A tyrosine on a helix of ribosome-binding factor A, a bacterial protein that helps the small ribosomal subunit mature, sits in the middle of the site considered here. The binder is a 118-residue nanobody.

Target sequence: MENQSTRQLKVGRELQRDLAEILRSRGMAAFGGAMITVSEVRVSADLSVAKVYVSIFPSEKQQAVMEQLKEENKRLRGELGRMVAKQLRIVPELDFYLDTTLDYAEHIEELLKK

Starting nanobody: QVQLVESGGGLVQPGGSLRLSCVDSRSNSSHIIRNWYRQAPGKERELVAALLPDGTTKYADSVKGRFTISRDNAKNTVYLQMRDLKPEDTAVYYCNLVDRRDPDFDPWGQGTQVTVSS

Folding the sequences together gives this model.
Amino acid sequence: MENQSTRQLKVGRELQRDLAEILRSRGMAAFGGAMITVSEVRVSADLSVAKVYVSIFPSEKQQAVMEQLKEENKRLRGELGRMVAKQLRIVPELDFYLDTTLDYAEHIEELLKK
Amino acid sequence: QVQLVESGGGLVQPGGSLRLSCVDSRSNSSHIIRNWYRQAPGKERELVAALLPDGTTKYADSVKGRFTISRDNAKNTVYLQMRDLKPEDTAVYYCNLVDRRDPDFDPWGQGTQVTVSS
């Protein structure tokens, strides 16, 4: 993995907060009752692409929510653009990735009982 | 490619102690789960200790109270402190990292032998 610059880290943290607010403002009903957490946002060196890592609970809703995020990508990017218009010259493209760390952490108890 | 290197195994008498080490070159990753597994001859590999991203530790019942998993962030090293060792702890011990943001990332070490014999 490449090291991130100070600017990449600052932009990533800002986008994480903004995207979390956008998703929270939609409410859980918009995503079939799933809870979505933005675990991290990593931006490319030229700030043109943002990799958005999301955790989704419960696990059976993960695929459906990921499909919905892909379908709504343009709308989400538009909302993000309005929030960051004065900070960023170009709004990055969003690329959503599933993060199942919490699911695995819950599975640990099962692995330990074997 | 990431390679994990375990060390610290050896021959020890029952009741003895060993500390296993695993050098982990991925520093400062807040989402990595760190595991110690073991495999005795003729048995399947089993999880014995896990260190979760939030600092929580979990143990198999067979080692609870005797083994302690920890990490030194400055040295990028994961430890398994084993106390009150028993013959049934004899196994090859493996360090393993899990990154649930990258399904292809599941590195394992070559293992270090622990033999507990009177």
């Amino acid at each position: 993995m490449e090291n991130q610059s100070t600017r990449q880290l600052k932009v990533g943290r800002e986008l994480q907060r903004d995207l979390a607010e956008i998703l929270r403002s939609r409410g859980m009903a918009a995503f079939g009752g799933a809870m979505i957490t933005v675990s991290e946002v990593r931006v490319s060196a030229d700030l043109s692409v943002a990799k958005v890592y999301v955790s989704i609970f419960p696990s059976e809703k993960q695929q459906a929510v990921m499909e919905q995020l892909k379908e709504e990508n343009k709308r989400l990017r538009g909302e993000l653009g309005r929030m960051v218009a004065k900070q960023l010259r170009i709004v990055p493209e969003l690329d959503f990735y599933l993060d199942t760390t919490l699911d695995y952490a819950e599975h640990i108890e099962e692995l330990l009982k074997k | 490619q990431v390679q994990l290197v375990e060390s610290g195994g050896g021959l020890v008498q029952p009741g003895g102690s060993l500390r296993l080490s695993c050098v982990d070159s991925r520093s400062n990753s807040s989402h990595i789960i760190r595991n110690w597994y073991r495999q005795a001859p003729g048995k399947e590999r089993e999880l014995v200790a896990a260190l979760l991203p939030d600092g929580t530790t979990k143990y198999a019942d067979s080692v609870k109270g005797r083994f302690t998993i920890s990490r030194d962030n400055a040295k990028n090293t994961v430890y398994l402190q084993m106390r009150d060792l028993k013959p049934e702890d004899t196994a090859v011990y493996y360090c393993n990292l899990v990154d649930r943001r990258d399904p292809d990332f599941d590195p394992w070490g070559q293992g270090t032998q622990v033999t507990v014999s009177s």

Numbering runs sequentially along each chain, not by an antibody scheme. All structures and effects described here come from computation, and none from experiment.

That tyrosine is the target's Tyr104, met at the start by binder Ile33, Asn35, Val98 and Arg100. Further along the helix, binder Leu47, Ala50 and Lys58 cover target Ile108, Glu109, Leu111 and Leu112. In the other direction lie a target loop bearing Asp99 and Thr100, and strands bearing Glu40, Arg42 and Tyr53. Each trial is compared with the reference, meaning the best design up to that point.

The first swap is R100P, in CDR3. Binder Arg100 hydrogen-bonds to target Thr100, backbone to backbone included, and packs against target Thr100, Thr101 and Tyr104. The predicted effect is positive, and this design becomes the reference. Proline gives up Tyr104 but keeps the backbone bonding and the packing on both threonines. Its ring restricts the backbone, which probably holds CDR3 in a shape that suits the target loop.

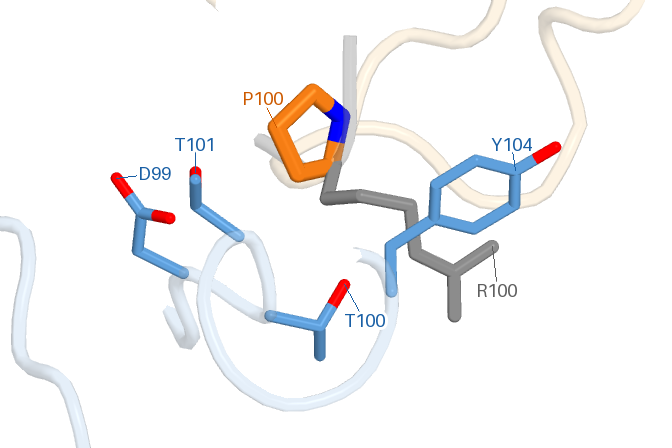
R100P near target Asp99, Thr100, Thr101 and Tyr104, with the old side chain gray, the new one orange and target residues blue. Dashes in these pictures mark polar contacts in a single prediction; the description keeps to bonds found in a majority of the models.

Next comes S27V/P100H. Binder Ser27, in CDR1, has no steady partner, while Pro100 lies against target Thr100 and Thr101. The predicted effect is strongly negative, with no reliable bound arrangement emerging. Losing the proline's restraint is a plausible cause, though the valine cannot be cleared.

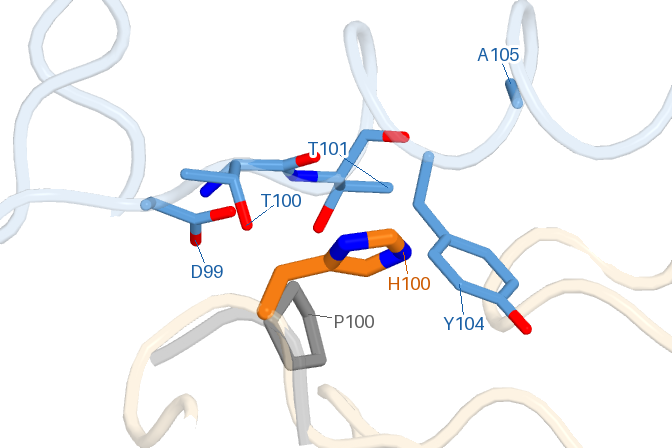
P100H overlaid on the reference pose, near target Thr100, Thr101 and Tyr104.

R101Y replaces a CDR3 arginine that forms salt bridges with target Glu40 and Asp99 and rests on target Tyr53. Here the predicted effect is positive, and the swap is carried forward. Tyrosine hydrogen-bonds to Glu40 and packs on Glu40, Tyr53, Asp99 and now target Arg42, which also gains a hydrogen bond from binder His31. The patch carries both charges, so a neutral ring with a polar tip may suit it better than a positive group near Arg42.

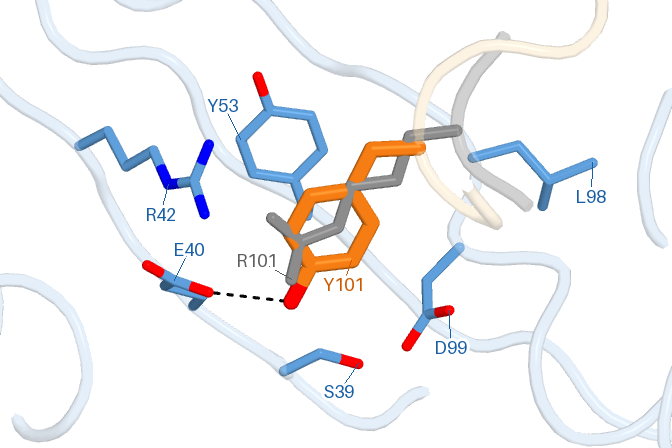
R101Y among target Glu40, Arg42, Tyr53 and Asp99.

N35Y/P100F alters binder Asn35, which hydrogen-bonds to target Tyr104, and the proline on the target's threonines. A large negative effect is predicted, and the nanobody cannot be placed with confidence. Two bulky rings may crowd the centre of the interface, but their separate shares are unknown.

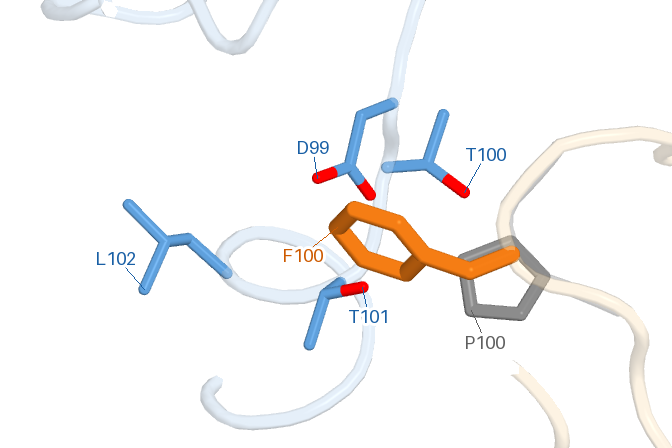
P100F overlaid on the reference pose, near target Asp99, Thr100 and Thr101.

In S29D, the outgoing CDR1 serine only grazes target Met1. The predicted effect is neutral, so the reference stands. Aspartate packs on Met1 and forms a salt bridge with target Arg42. At an exposed edge, such a bridge may only repay the cost of taking the charges away from water.

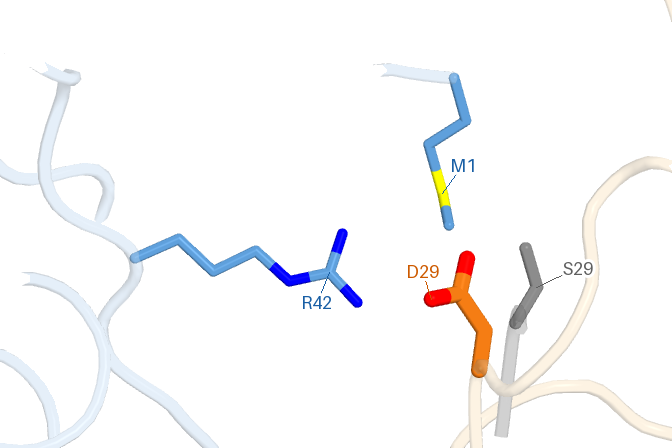
S29D beside target Met1 and Arg42.

D99E lengthens the binder's own Asp99, a CDR3 residue with no lasting target contact. The predicted effect is negative. Glutamate finds no partner either, so the contacts do not explain the result; the shorter side chain may help shape the loop.

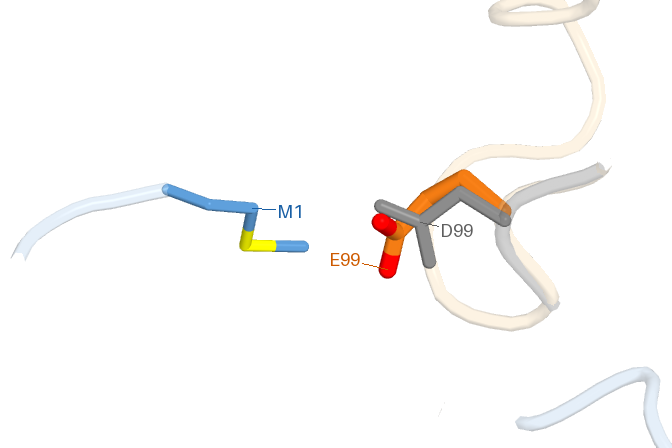
D99E with target Met1.

H31N/N96H changes binder His31, hydrogen-bonded to target Arg42, and binder Asn96, which brushes target Tyr104. Together the swaps have a positive predicted effect, and both enter the reference. Asn31 keeps the bond to Arg42, and His96 still only brushes Tyr104. With the contacts essentially unchanged, the gain is unexplained and cannot be assigned to either swap.

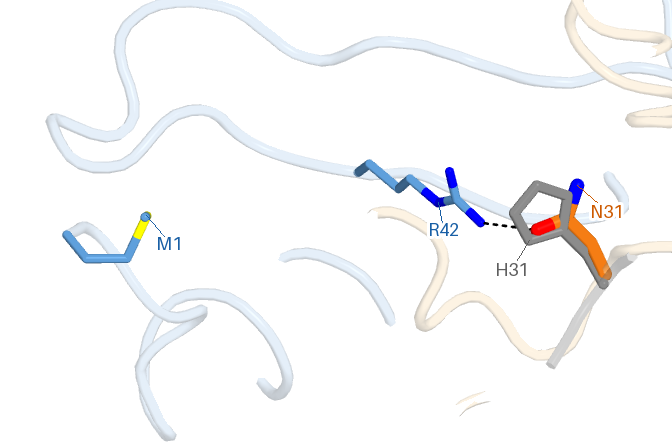
H31N near target Met1 and Arg42.

P53F/Y59R moves to CDR2, where binder Pro53 packs on target Thr101 and binder Tyr59 skims target Leu112. The pair's predicted effect is negative. Each new residue touches the same partner as the old, but binder Asn31 loses its bond to target Arg42. One possibility is that a large ring in place of proline shifts the neighbouring CDR1.

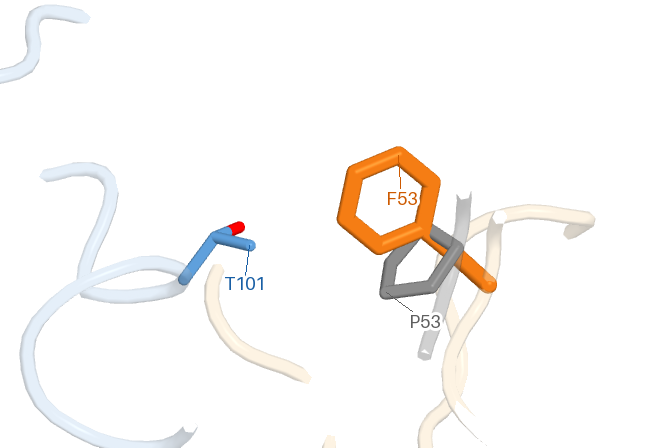
P53F against target Thr101.

In L52F/Y101Q, binder Leu52 starts in faint contact with target Ala105 and Ile108, and Tyr101 spans target Glu40, Arg42, Tyr53 and Asp99. The prediction is of a strongly negative effect. Phe52 now packs on Ala105 and Ile108, and Gln101 hydrogen-bonds to Glu40 and Asp99. However, glutamine no longer packs on Glu40 or Arg42, and binder Asn31 and Pro53 lose their contacts. Either swap could be responsible, and the new contacts evidently do not compensate.

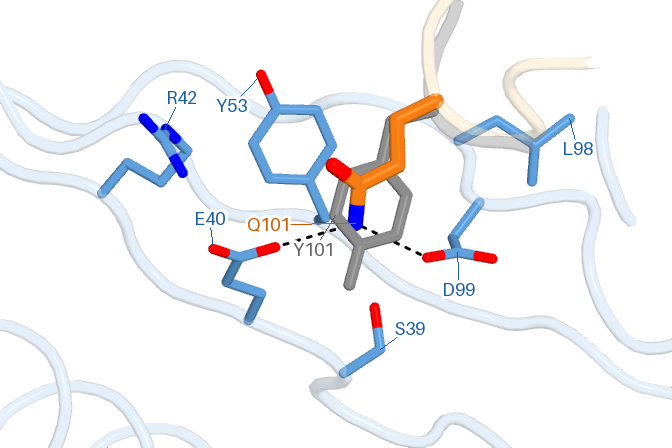
Y101Q among target Glu40, Arg42, Tyr53 and Asp99.

Y101D alone exchanges the same tyrosine, with its hydrogen bond to target Glu40, for a short acid. The predicted effect is sharply negative, and no dependable binding mode is found. Aspartate would bring a negative charge near target Glu40 and Asp99 while removing the ring's packing, and both probably hurt.

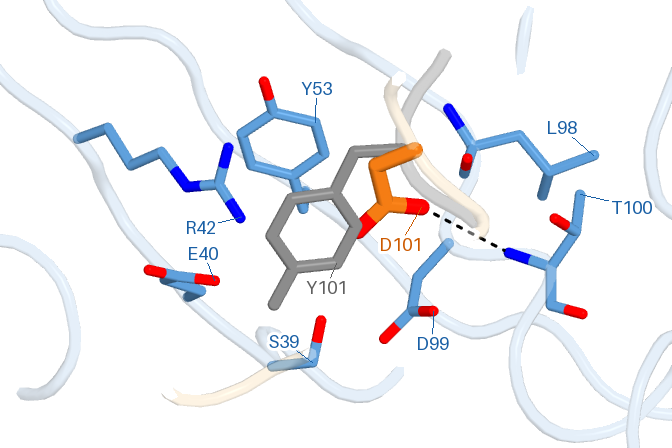
Y101D near target Glu40, Arg42, Tyr53 and Asp99.

Y59N shrinks the binder tyrosine at the fringe of target Leu112. The predicted effect is negligible, and the swap is not kept. Asparagine makes the same glancing contact, suggesting that this ring contributes little.

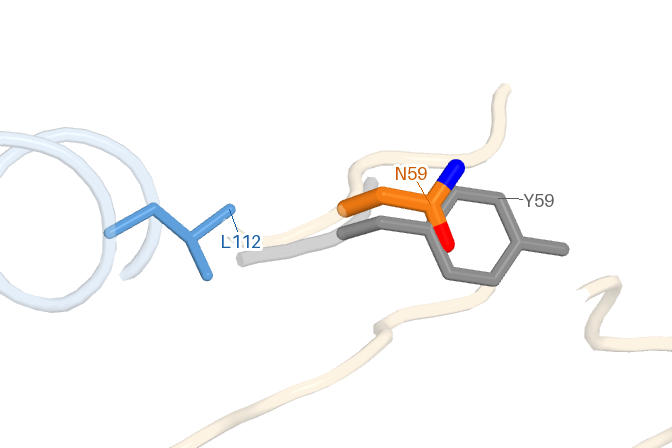
Y59N beside target Leu112.

S29F/Y101R changes binder Ser29, now just within reach of target Arg42, and Tyr101, which packs on that arginine. This gives a negative predicted effect. Phe29 merely grazes target Met1. Arg101 restores the salt bridges to target Glu40 and Asp99, but neither it nor binder Asn31 engages Arg42, a likely source of the loss.

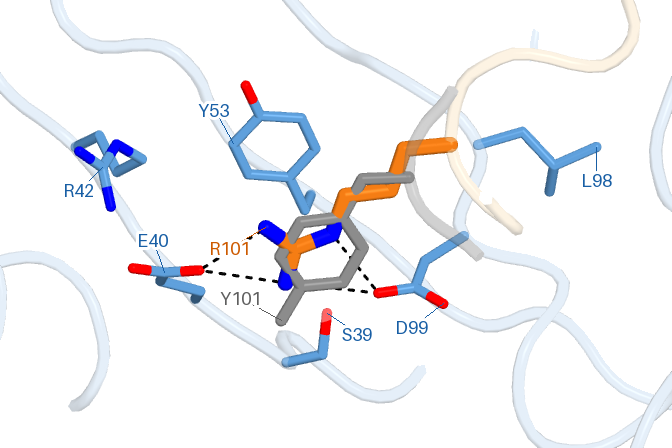
Y101R among target Glu40, Arg42, Tyr53 and Asp99.

P100S/Y101M replaces both the binder proline on the target loop and the tyrosine on the adjoining strands. The predicted effect is negative and large. Serine keeps the proline's contacts and adds a hydrogen bond to target Thr101, while methionine reaches only target Tyr53 and Asp99. A looser backbone and the loss of target Glu40 and Arg42 could each contribute.

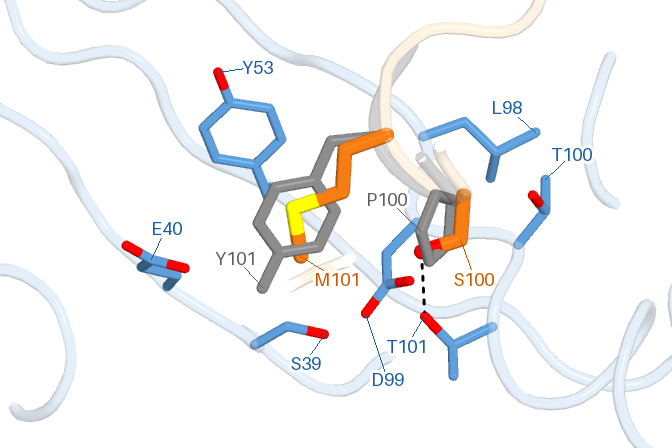
P100S/Y101M with target Glu40, Tyr53, Asp99, Thr100 and Thr101.

I33Y enlarges the CDR1 isoleucine that rests on target Tyr104. Its predicted effect is negative. Tyrosine bonds to the backbone of target Thr101 and packs on target Thr101, Tyr104, Ala105 and Ile108. Elsewhere, binder Asn31 and Pro53 lose their partners, and binder Lys58 trades packing on target Glu109 for Leu112. The bigger side chain seems to gain its contacts by nudging the nanobody out of position.

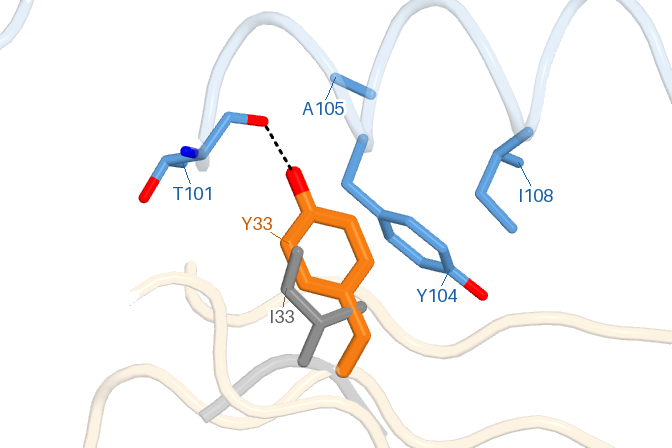
I33Y against target Thr101, Tyr104, Ala105 and Ile108.

Y101R by itself removes the binder ring lying across target Glu40, Arg42, Tyr53 and Asp99. A negative effect is predicted, much as when S29F accompanied it. The salt bridges to Glu40 and Asp99 return, while the packing on Arg42 and the bond from binder Asn31 disappear. The arginine is therefore enough to account for that earlier result, perhaps because it repels Arg42.

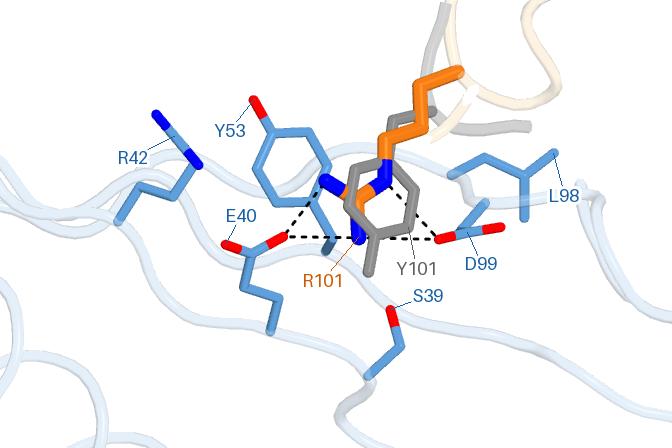
Y101R with target Glu40, Arg42, Tyr53 and Asp99.

P53L/Y101R makes that same swap at the strands and also replaces the binder proline touching target Thr101. Now the predicted effect is strongly negative. Leucine still packs on Thr101, and the arginine behaves as before. Since Y101R alone costs less, P53L appears to add a penalty, possibly because proline sets the shape of CDR2.

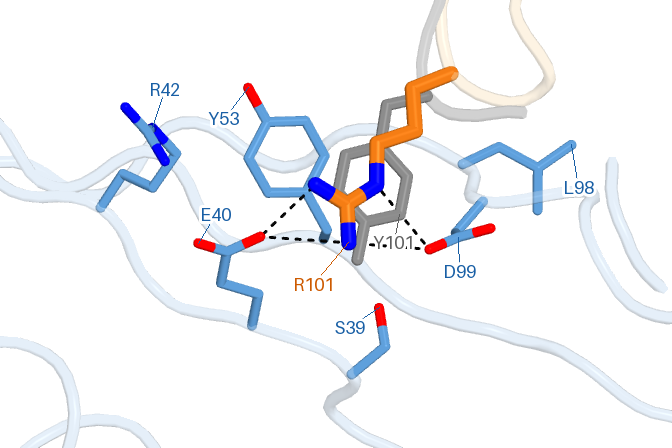
Y101R, from the P53L/Y101R pair, near target Glu40, Arg42, Tyr53 and Asp99.

Y101L puts an aliphatic side chain where the binder tyrosine bonds to target Glu40 and packs on its neighbours. The predicted effect is heavily negative. Leucine keeps only target Tyr53 and Asp99, and binder Asn31 lets go of target Arg42. Hydrophobic bulk alone seems insufficient, as leucine has neither the ring's reach nor a polar group for Glu40.

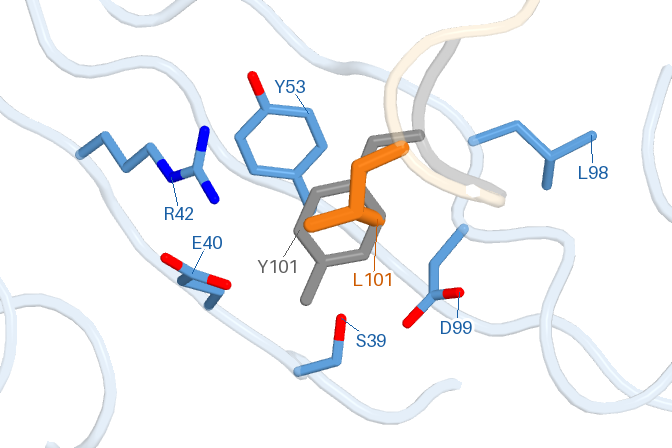
Y101L among target Glu40, Arg42, Tyr53 and Asp99.

P100R returns the starting residue to the binder position that lies on target Thr100 and Thr101. The reversal has a large negative predicted effect. The backbone bonds survive and binder Ser30 gains a hydrogen bond to target Arg42, but packing on Thr100 is lost, as is binder Pro53's contact with Thr101. This isolates the proline's value and supports the idea that its compact, rigid shape is what matters.

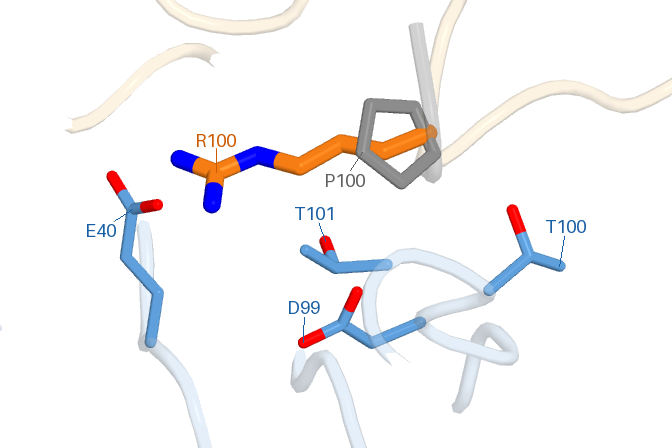
P100R near target Glu40, Asp99, Thr100 and Thr101.

I33R/H96G changes two binder residues beside target Tyr104: Ile33 packs on it and His96 lightly touches it. The predicted effect is strongly negative, with no trustworthy complex obtained. Arginine would place a charge against a largely nonpolar helix face, and glycine could loosen the base of CDR3; the trial does not separate the two.

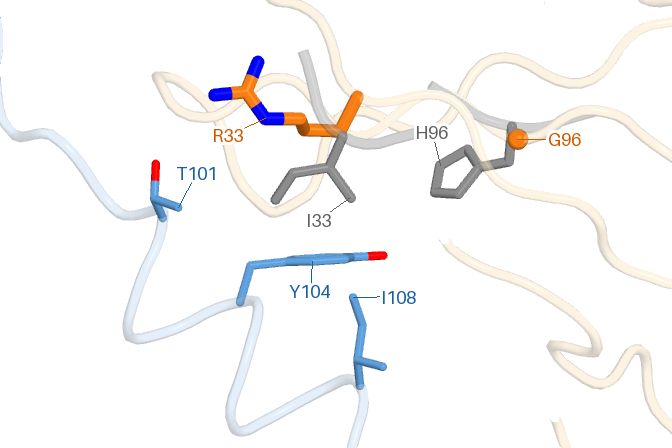
I33R/H96G overlaid on the reference pose, near target Thr101, Tyr104 and Ile108.

The best design overall carries H31N/N96H/R100P/R101Y. It is predicted to be far better than the start, and its interface is modelled with confidence.

Final nanobody: QVQLVESGGGLVQPGGSLRLSCVDSRSNSSNIIRNWYRQAPGKERELVAALLPDGTTKYADSVKGRFTISRDNAKNTVYLQMRDLKPEDTAVYYCHLVDPYDPDFDPWGQGTQVTVSS

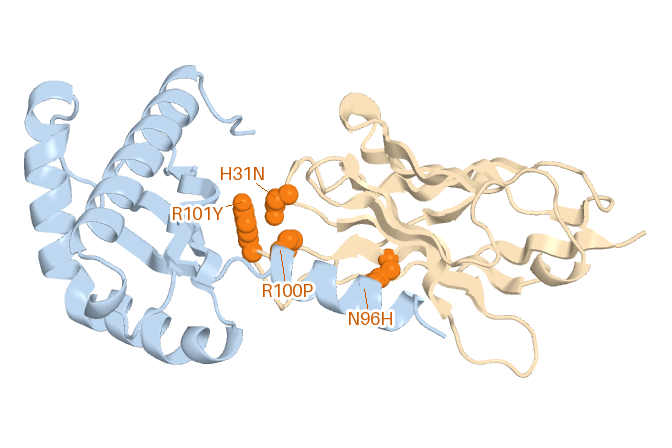
The whole final complex, with the target pale blue, the binder pale orange and side chains that differ from the start as orange spheres.

For this target, the predictions favor a compact, rigid residue at binder position 100, where proline pairs its backbone with target Thr100 and packs on both threonines. At binder position 101 they favor tyrosine, which covers target Glu40, Arg42, Tyr53 and Asp99 while hydrogen-bonding to Glu40. Arginine does less well there, and leucine and aspartate much less well. A polar residue at binder position 31 that bonds to Arg42 accompanies this arrangement, and many of the poorer designs lose that bond.

Along the helix, the favored design uses modest nonpolar side chains: binder Ile33 and Val98 on target Tyr104, Pro53 on target Thr101, and Leu47 and Ala50 on the patch around target Ile108. Binder Lys58 adds a salt bridge to target Glu109. Positions 47, 50, 58 and 98 are never varied, so their best residues remain open, while positions 29 and 59 appear tolerant. The predictions argue against enlarging binder Ile33 or Pro53, lengthening binder Asp99, or giving up the close fit of Pro100 and Tyr101 for extra salt bridges or hydrogen bonds.